Side-chain changes in a nanobody modelled against Piso0_000653

The starting design is a 125-residue nanobody that sits on the Debaryomycetaceae protein Piso0_000653 mainly through its CDR2 and CDR3 loops. Structures and outcomes alike come from calculation, not experiment.

Target sequence: MKVKFVSIISRDDKPLYIQAFDLDQAEFNDPKNANKFLQYNFLSHMALDILASPISLQIREQQDSTEDNEGVILLFIQEGVTVYGYETSTALKLVIGLGRDDEESRKQENDDKSGNTGNIKAERDGVKRIKDIFMQIHKCYIKAICNPFSNFDDENQGSEEMLQNERFDHNIKRIVNEWNAR

Starting binder: EVQLVESGGGLVQPGGSLRLSCAASGFTSDDYLMAWFRQAPGKEREGVSGIVSDIGFKYYADSVKGRFTISSDNAKNTVYLQMNSLRPEDTAVYYCARSSGDFTIPLNPDSFDYWGKGTLVTVSS

This is the structural model for those sequences.
Amino acid sequence: MKVKFVSIISRDDKPLYIQAFDLDQAEFNDPKNANKFLQYNFLSHMALDILASPISLQIREQQDSTEDNEGVILLFIQEGVTVYGYETSTALKLVIGLGRDDEESRKQENDDKSGNTGNIKAERDGVKRIKDIFMQIHKCYIKAICNPFSNFDDENQGSEEMLQNERFDHNIKRIVNEWNAR
Amino acid sequence: EVQLVESGGGLVQPGGSLRLSCAASGFTSDDYLMAWFRQAPGKEREGVSGIVSDIGFKYYADSVKGRFTISSDNAKNTVYLQMNSLRPEDTAVYYCARSSGDFTIPLNPDSFDYWGKGTLVTVSS
Repeated sequence: MKVKFVSIISRDDKPLYIQAFDLDQAEFNDPKNANKFLQYNFLSHMALDILASPISLQIREQQDSTEDNEGVILLFIQEGVTVYGYETSTALKLVIGLGRDDEESRKQENDDKSGNTGNIKAERDGVKRIKDIFMQIHKCYIKAICNPFSNFDDENQGSEEMLQNERFDHNIKRIVNEWNAR
Repeated sequence: EVQLVESGGGLVQPGGSLRLSCAASGFTSDDYLMAWFRQAPGKEREGVSGIVSDIGFKYYADSVKGRFTISSDNAKNTVYLQMNSLRPEDTAVYYCARSSGDFTIPLNPDSFDYWGKGTLVTVSS
């Protein structure tokens, strides 16, 4: 499982940020890369629509039955991308899309699951791993909005302008690359 | 050939327990949402519980929360529904379903491509 995109949505349900990590590095103008980025933008807007709607309360209640999910919300699965959400205490919404790489990257996964019947710990570790990247993204966001040299519009907490810079992109990419390498 | 086969249905008294199993075969994808649906006489099919197979992310309808437990055995390609504290209103045909990738919340039967034949659960005093 690898992170395909990261998206950040304000407490007022405005899109603040999106970065894709499944783009062909050979040519940035490759039509395949443009199509993937459009796909991920579409998935991020679907996630926003769900999170902003009254149905999100029902979704959270249906998924908050135990501590097994640790506040992680399954939003949907589309075209091989599983989209998870997490809402912080300040109503900031974080979204990630997870997918698999080529079939070659999935071989020999049986060793990680060779334990006894009823691998509840393995299932719980998977959700904890997803929560971990949400927490790292949130920390990165807080560092960005607390920068004293930024010029915020007071009406737009966590303005898009604060997150549209190469330093923030680099930090999110590092977080994703470290998570994907595990 | 893709197949889902349910088992474990039967007749049980209120307060009793049953364990449903869904054996899946013929699937090539490792990432999928497996879900249990049920349909009582005269009612629409409703989502009961779901699990994302590799991650173990779990979902429960409010009506079964705290009484039912979903789990998976990936080595056997099988999903289980442990149903405890059964009530007469749990009487229904229970279906195992799998999404091939296009799925939105809440669980909508139209978003699932593969279905078992169903197994009858009767809770009778």

Numbering runs sequentially along each chain, not by an antibody scheme, and residues are the binder's unless marked as the target's. In CDR2, Ile55 and Phe57 lie between target strands and helices. In CDR3, Phe103 pairs its backbone with target Ile77. Asp31 and Asp54 form salt bridges to target Arg100. Each step alters the best design so far, called the parent.

Step 1 combines Asp31Trp, at a CDR1 residue touching target Met1 and Arg100, with Ile55His, at one touching target Tyr84, Gly126, Val127 and Ile130. The pair makes predicted binding little different, and the parent stays. In a shifted pose, Trp31 finds no steady partner and both salt bridges to target Arg100 disappear. His55 hydrogen-bonds to target Tyr84, which may partly compensate.

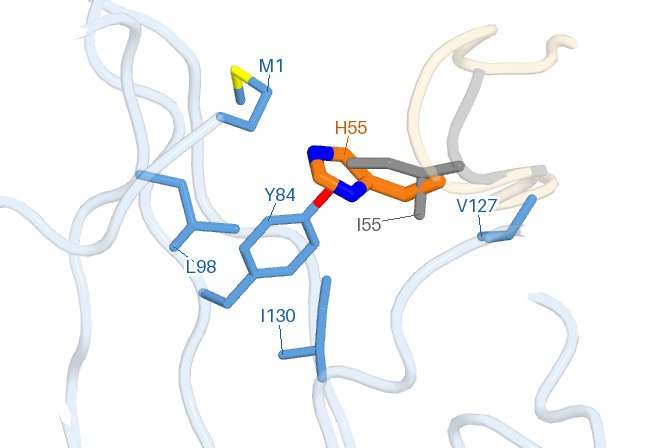
Ile55His near target Tyr84, Val127 and Ile130, with the old binder laid onto the new pose (old side chain gray, new orange, target blue). Here and below, any dashes link polar atoms that lie close in one sampled model; the text goes by what most predictions agree on, which may be fewer bonds.

Step 2 pairs Lys58His with Asp102Glu. Lys58 in CDR2 has a backbone hydrogen bond with target Asn69, while Asp102 in CDR3 touches target Gln78 and bonds to the backbone of target Glu79. Were the binder to take on both, the predicted result would be a loss of binding. No reliable pose emerges to explain why.

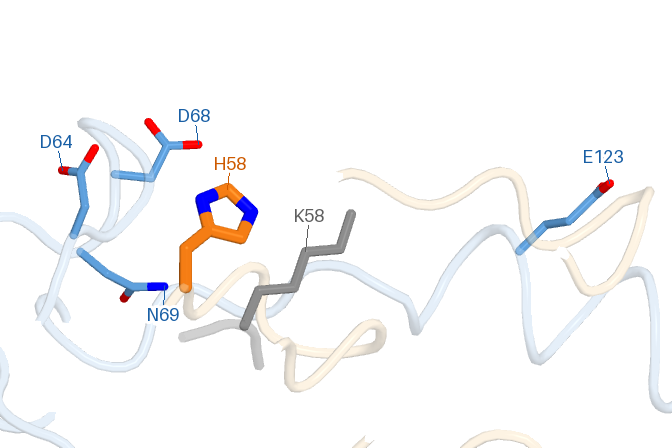
Lys58His beside target Asp64, Asp68 and Asn69.

Step 3, Thr104Ser, removes a methyl group from a CDR3 residue resting on target Phe76. Our calculations indicate that it is roughly neutral toward complex formation, and it is not kept. Ser104 has no steady contact, and the pose shifts so that Asp30 replaces Asp54 opposite target Arg100. The methyl group appears dispensable here.

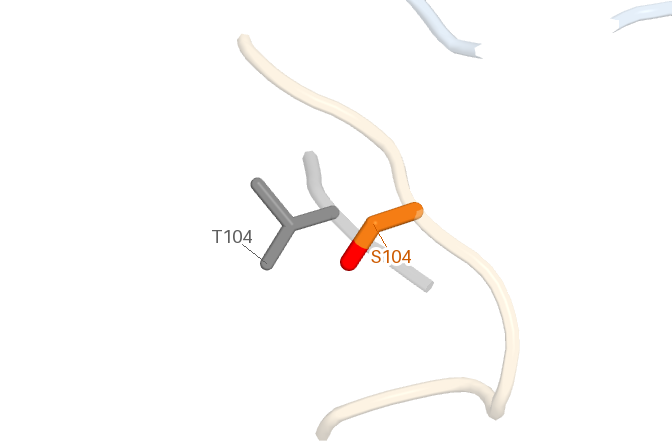
Thr104Ser, with the old binder laid onto the new pose and no target residue near enough to draw.

Step 4 joins Ile55Trp, in the pocket by target Tyr84 and Ile130, to Asp102Glu, beside target Gln78 and Glu79. What the pair does to predicted binding is weaken it. The binder cannot be placed reliably, and this step does not separate the bulkier ring from the longer acid.

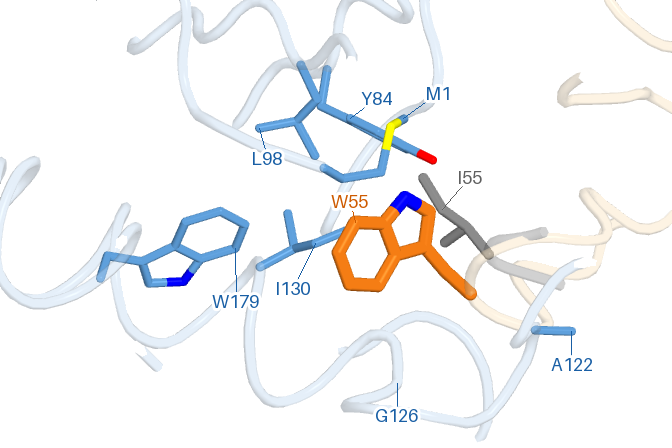
Ile55Trp among target Tyr84, Leu98, Ile130 and Trp179.

Step 5 tests Ile55Leu alone in that pocket. Introducing it keeps the predicted affinity about the same, so isoleucine stays. Leu55 still meets target Tyr84, Gly126 and Ile130, though not target Val127. A hydrophobic side chain of equal size probably fills the space comparably.

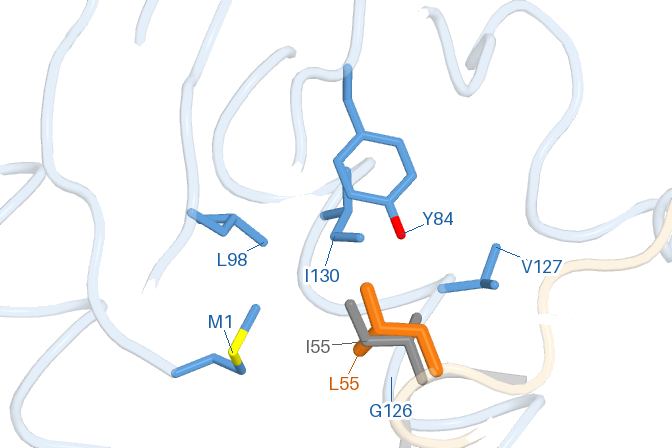
Ile55Leu among target Tyr84, Gly126, Val127 and Ile130.

Step 6 combines Ile55Asp, Phe57Val and Tyr59Met in CDR2. Next to the pocket holding Ile55, Phe57 spreads across target Gln63, Asn69, Val72, Ile73, Leu74, Tyr84 and Val127, while Tyr59 grazes target Gln62 and Gln63. After these changes, the binder is expected to lose affinity relative to the parent. The pose is uncertain. Burying a charge and removing a broad ring are both plausible costs.

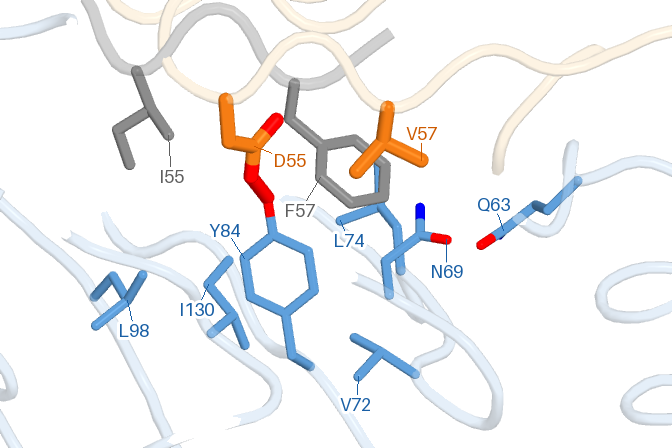
Ile55Asp and Phe57Val near target Val72, Leu74, Tyr84 and Ile130.

Step 7 makes Gly56Tyr, Asp102His and Phe103Ile. Gly56 lightly touches target Glu123 and Val127, Asp102 adjoins target Gln78, and Phe103 covers target Leu74, Phe76 and Ile77. Together the changes make predicted binding weaker, with no dependable pose. Tyrosine may not fit where glycine sat, but no change is isolated.

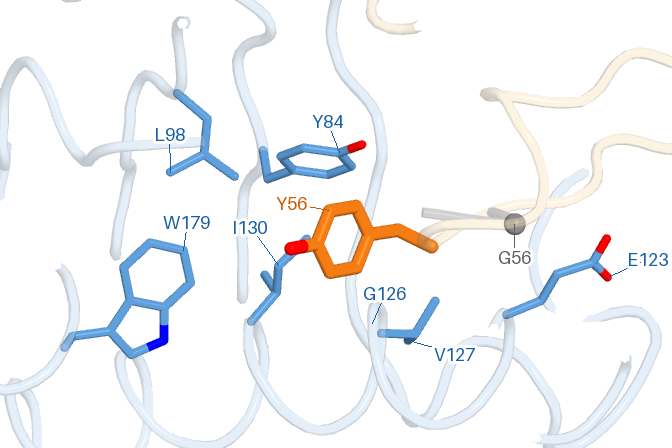
Gly56Tyr near target Glu123, Gly126 and Val127, with the variant laid onto the earlier design's pose.

Step 8 combines Leu33Ala, at a CDR1 residue brushing target Ile77, with Lys58Leu and Asp102Ala, which neighbor target Asn69 and Glu79 respectively. Were the binder to adopt them, the predicted result would be a large loss of binding. Without a trustworthy pose, the cause remains open.

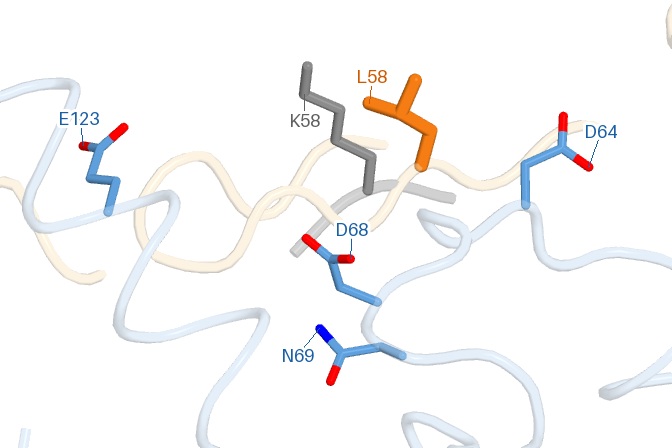
Lys58Leu beside target Asp64, Asp68 and Asn69.

Step 9 tests Ile55Trp alone, where isoleucine meets target Tyr84, Gly126, Val127 and Ile130. Our calculations indicate that it disfavors complex formation. No pose is well defined. Since leucine is tolerated, the indole is probably too large, and it could account for step 4 without Asp102Glu.

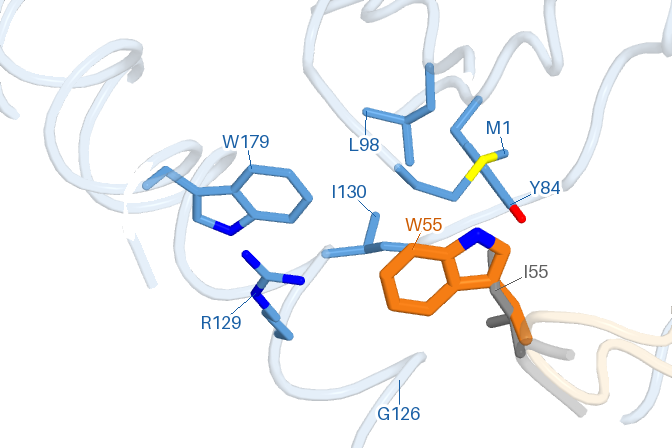
Ile55Trp among target Tyr84, Gly126, Ile130 and Trp179.

Step 10 pairs Asp54Glu with Phe103Ile. Asp54 forms salt bridges with target Arg100 and Lys113, and Phe103 lies over target Leu74, Phe76 and Ile77. What the pair does to predicted binding is strengthen it greatly, and this becomes the parent. Glu54 keeps the bridge to target Arg100, while Ile103 meets target Met46, Phe76 and Gln78. As the pose shifts, Thr104 takes over the backbone pairing with target Ile77, Leu33 settles against that residue, and Pro106 reaches target Leu74. CDR3 may fit the strand better in this register, although neither change is isolated.

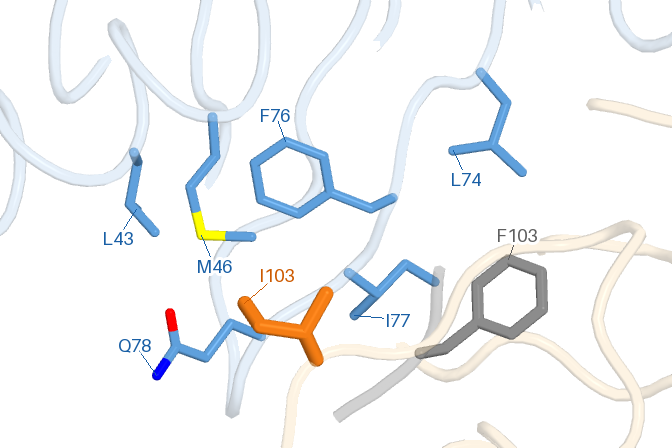
Phe103Ile among target Met46, Phe76, Ile77 and Gln78.

Step 11 combines Tyr32Asp, Tyr59Lys and Ser99Pro. Tyr32 in CDR1 and Ser99 in CDR3 skim target Ile77, and Tyr59 rests on target Gln63. Introducing them sharply lowers the predicted affinity. Lys59 gains a hydrogen bond to target Gln62, but Asp32 and Pro99 make no steady contact, and the shifted pose takes Ile103 off target Met46 and Phe76. The replaced residues may help hold the loops in shape.

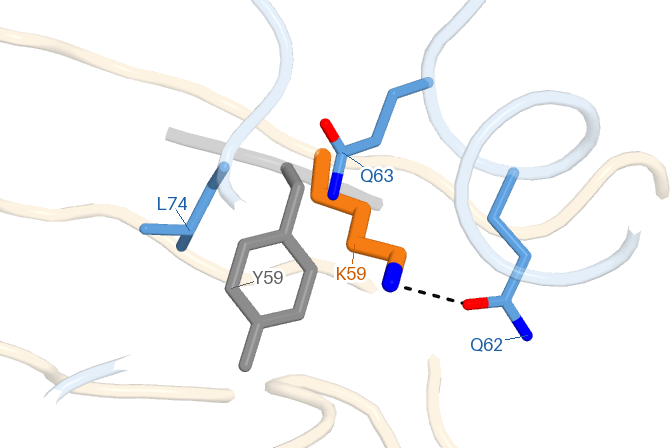
Tyr59Lys beside target Gln62, Gln63 and Leu74.

Step 12 makes Asp30Trp, Phe57Met and Pro106Tyr. Asp30 in CDR1 grazes target Gly80 and Ser105, Phe57 spans its patch around target Val72 and Tyr84, and Pro106 touches target Leu74. After these changes, the binder is predicted to lose affinity against the parent. Trp30 only brushes target Gln108, Met57 retains most of the ring's contacts, and Tyr106 adds target Ile59. However, Ile103 again leaves target Met46 and Phe76, suggesting that CDR3 is unseated.

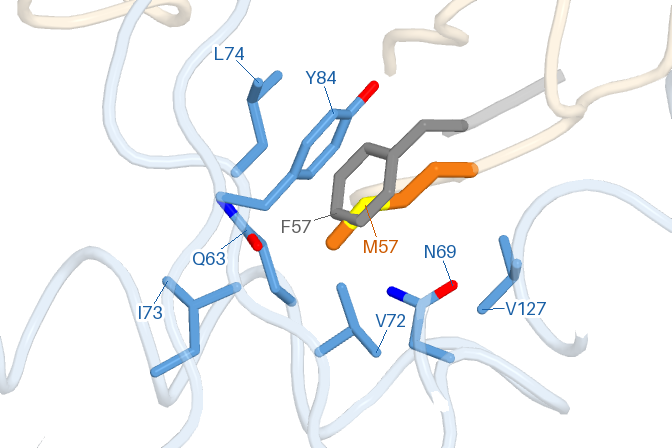
Phe57Met among target Val72, Ile73, Leu74 and Tyr84.

Step 13, Leu107Gly, removes a CDR3 side chain lying against target Gln58, Ile59 and Gln62. It makes predicted binding stronger and is carried forward. Gly107 retains only a faint contact with target Gln62, so added contacts do not explain the gain. Glycine may relieve crowding against this partly polar surface or let the loop relax.

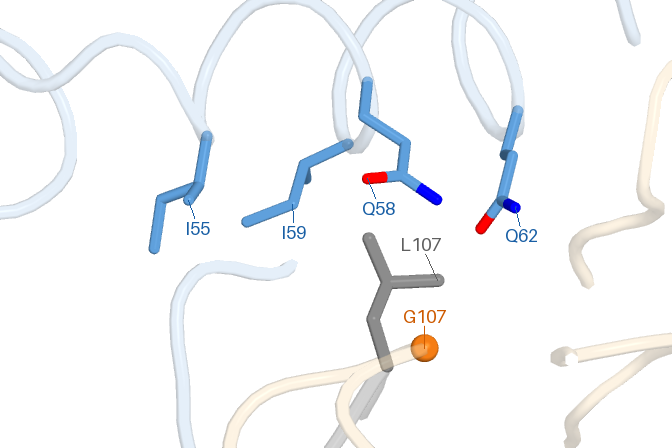
Leu107Gly beside target Gln58, Ile59 and Gln62.

Step 14 combines Asp31Met, Glu54Asp and Asp113Tyr. Asp31 now hydrogen-bonds to target Thr82. Glu54 touches target Met1 and bridges to target Arg100 but lies near target Asp125, while Asp113 in CDR3 has no steady partner. Were the binder to take on all three, the predicted result would be improved binding, so this variant becomes the parent.

Met31 lies against target Met1, Gly80 and Arg100, Asp54 hydrogen-bonds to target Thr82 and Tyr84, and Asp30 assumes the salt bridge. Tyr113 makes no steady contact. Added packing and less charge repulsion are plausible reasons, though credit cannot be divided. Because position 54 reverts, Phe103Ile is the lasting change from step 10.

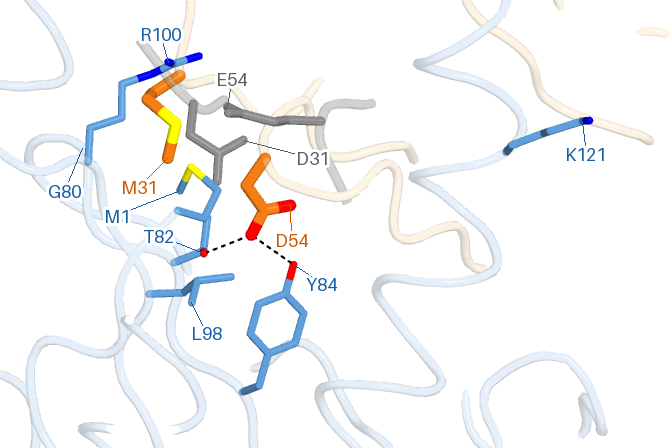
Glu54Asp and Asp31Met near target Met1, Thr82, Tyr84 and Arg100.

Step 15, Thr104Ile, alters the residue whose backbone now pairs with target Ile77. Our calculations indicate that it strongly disfavors complex formation. Ile104 only skims target Leu75, Phe76 and Ile77. Its backbone pairing is gone, as is that between Gly101 and target Glu79. Serine was tolerated in the earlier pose, so a small hydroxyl-bearing side chain may be what lets the loop lie along the strand.

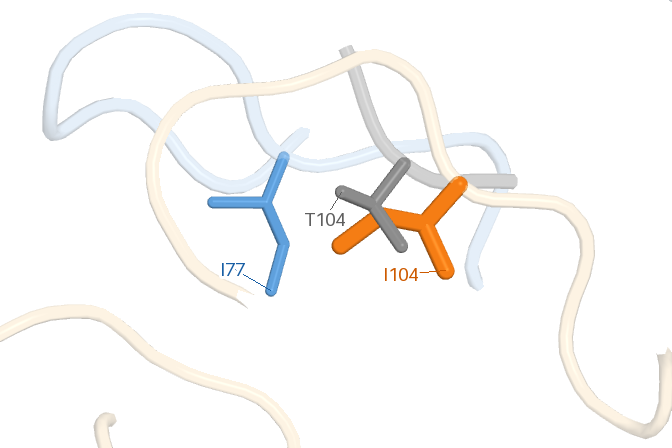
Thr104Ile beside target Ile77.

Step 16 tries Ile55Leu in the current parent, where Ile55 contacts target Tyr84, Gly126, Val127 and Ile130. What it does to predicted binding is leave it essentially as is, and it is not kept. Leu55 trades target Tyr84 and Val127 for target Met1 and Trp179, apparently an even exchange of hydrophobic surface.

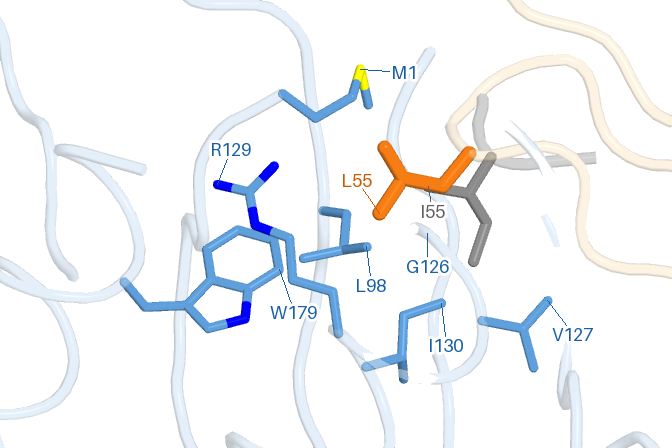
Ile55Leu among target Met1, Gly126, Ile130 and Trp179.

Step 17, Ile103Leu, changes the branching of the side chain against target Met46 and Phe76. Introducing it keeps the predicted affinity near that of the parent, which stands. Leu103 meets the same residues, so aliphatic character and size seem to matter more than exact shape.

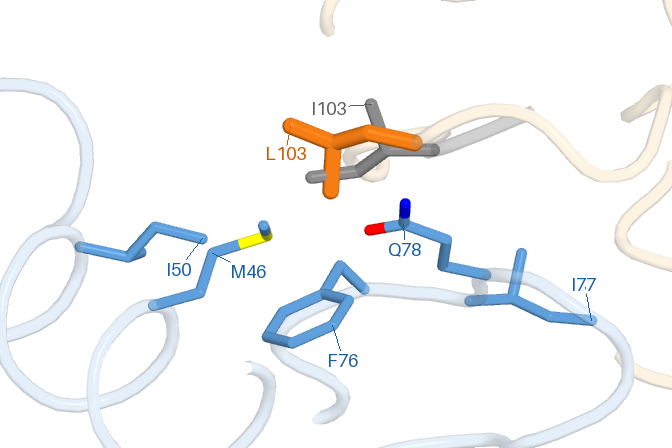
Ile103Leu among target Met46, Ile50 and Phe76.

Step 18 combines Val52Phe, Asp102Gln and Pro106Met. Val52 in CDR2 touches target Leu74, Asp102 grazes target Ile77 and Gln78, and Pro106 rests on target Leu74 and Leu75. After these changes, the binder is expected to fall far below the parent in affinity. No credible pose is found. Crowding around target Leu74 and loss of proline's rigidity are possible causes.

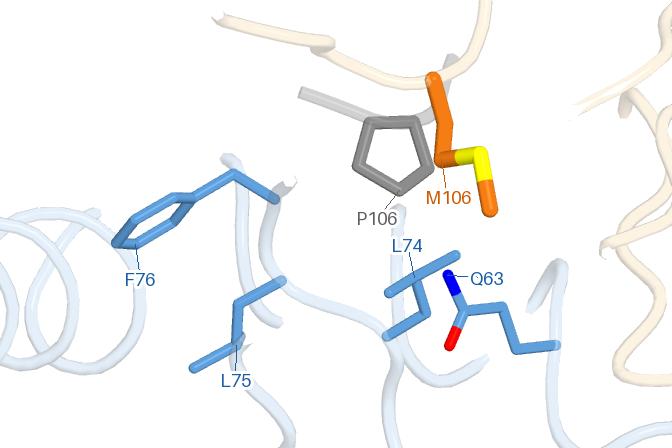
Pro106Met near target Leu74, Leu75 and Phe76.

The best design is that of step 14, which differs from the start by Asp31Met, Phe103Ile, Leu107Gly and Asp113Tyr. Its interface is confidently modelled, and its predicted binding is far better than at the start.

Final binder: EVQLVESGGGLVQPGGSLRLSCAASGFTSDMYLMAWFRQAPGKEREGVSGIVSDIGFKYYADSVKGRFTISSDNAKNTVYLQMNSLRPEDTAVYYCARSSGDITIPGNPDSFYYWGKGTLVTVSS

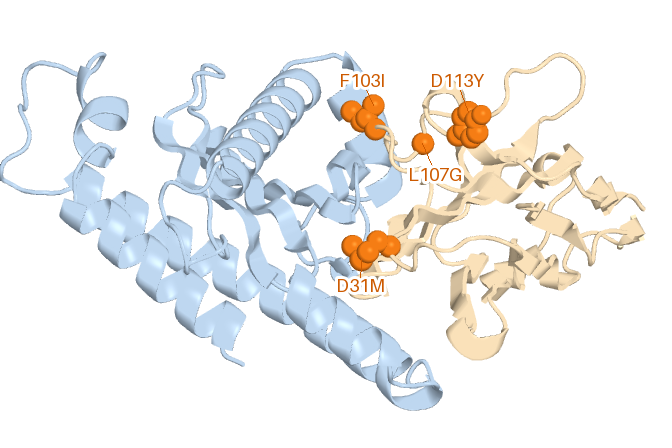
The whole final complex, with the target pale blue, the binder pale orange and side chains that differ from the start as orange spheres.

The predictions favor a binder whose CDR3 lies along the target strand around Ile77, with backbone hydrogen bonds from Gly101 and Thr104. That loop does best with isoleucine or leucine at 103 against target Met46 and Phe76, threonine at 104 and glycine at 107, while Ile105 and Pro106 cover nearby hydrophobic surface. In CDR2, the favored arrangement has a medium aliphatic residue at 55 by target Ile130, Phe57 across target Val72 to Leu74, and Asp54 bonding to target Thr82 and Tyr84. Asp30 and Met31 meet target Arg100.

The clearest changes to avoid are tryptophan at 55 and isoleucine at 104. Replacements at 57, 58, 102 and 106 also lower predicted binding, but were tried only in combinations, so the case against each is less certain.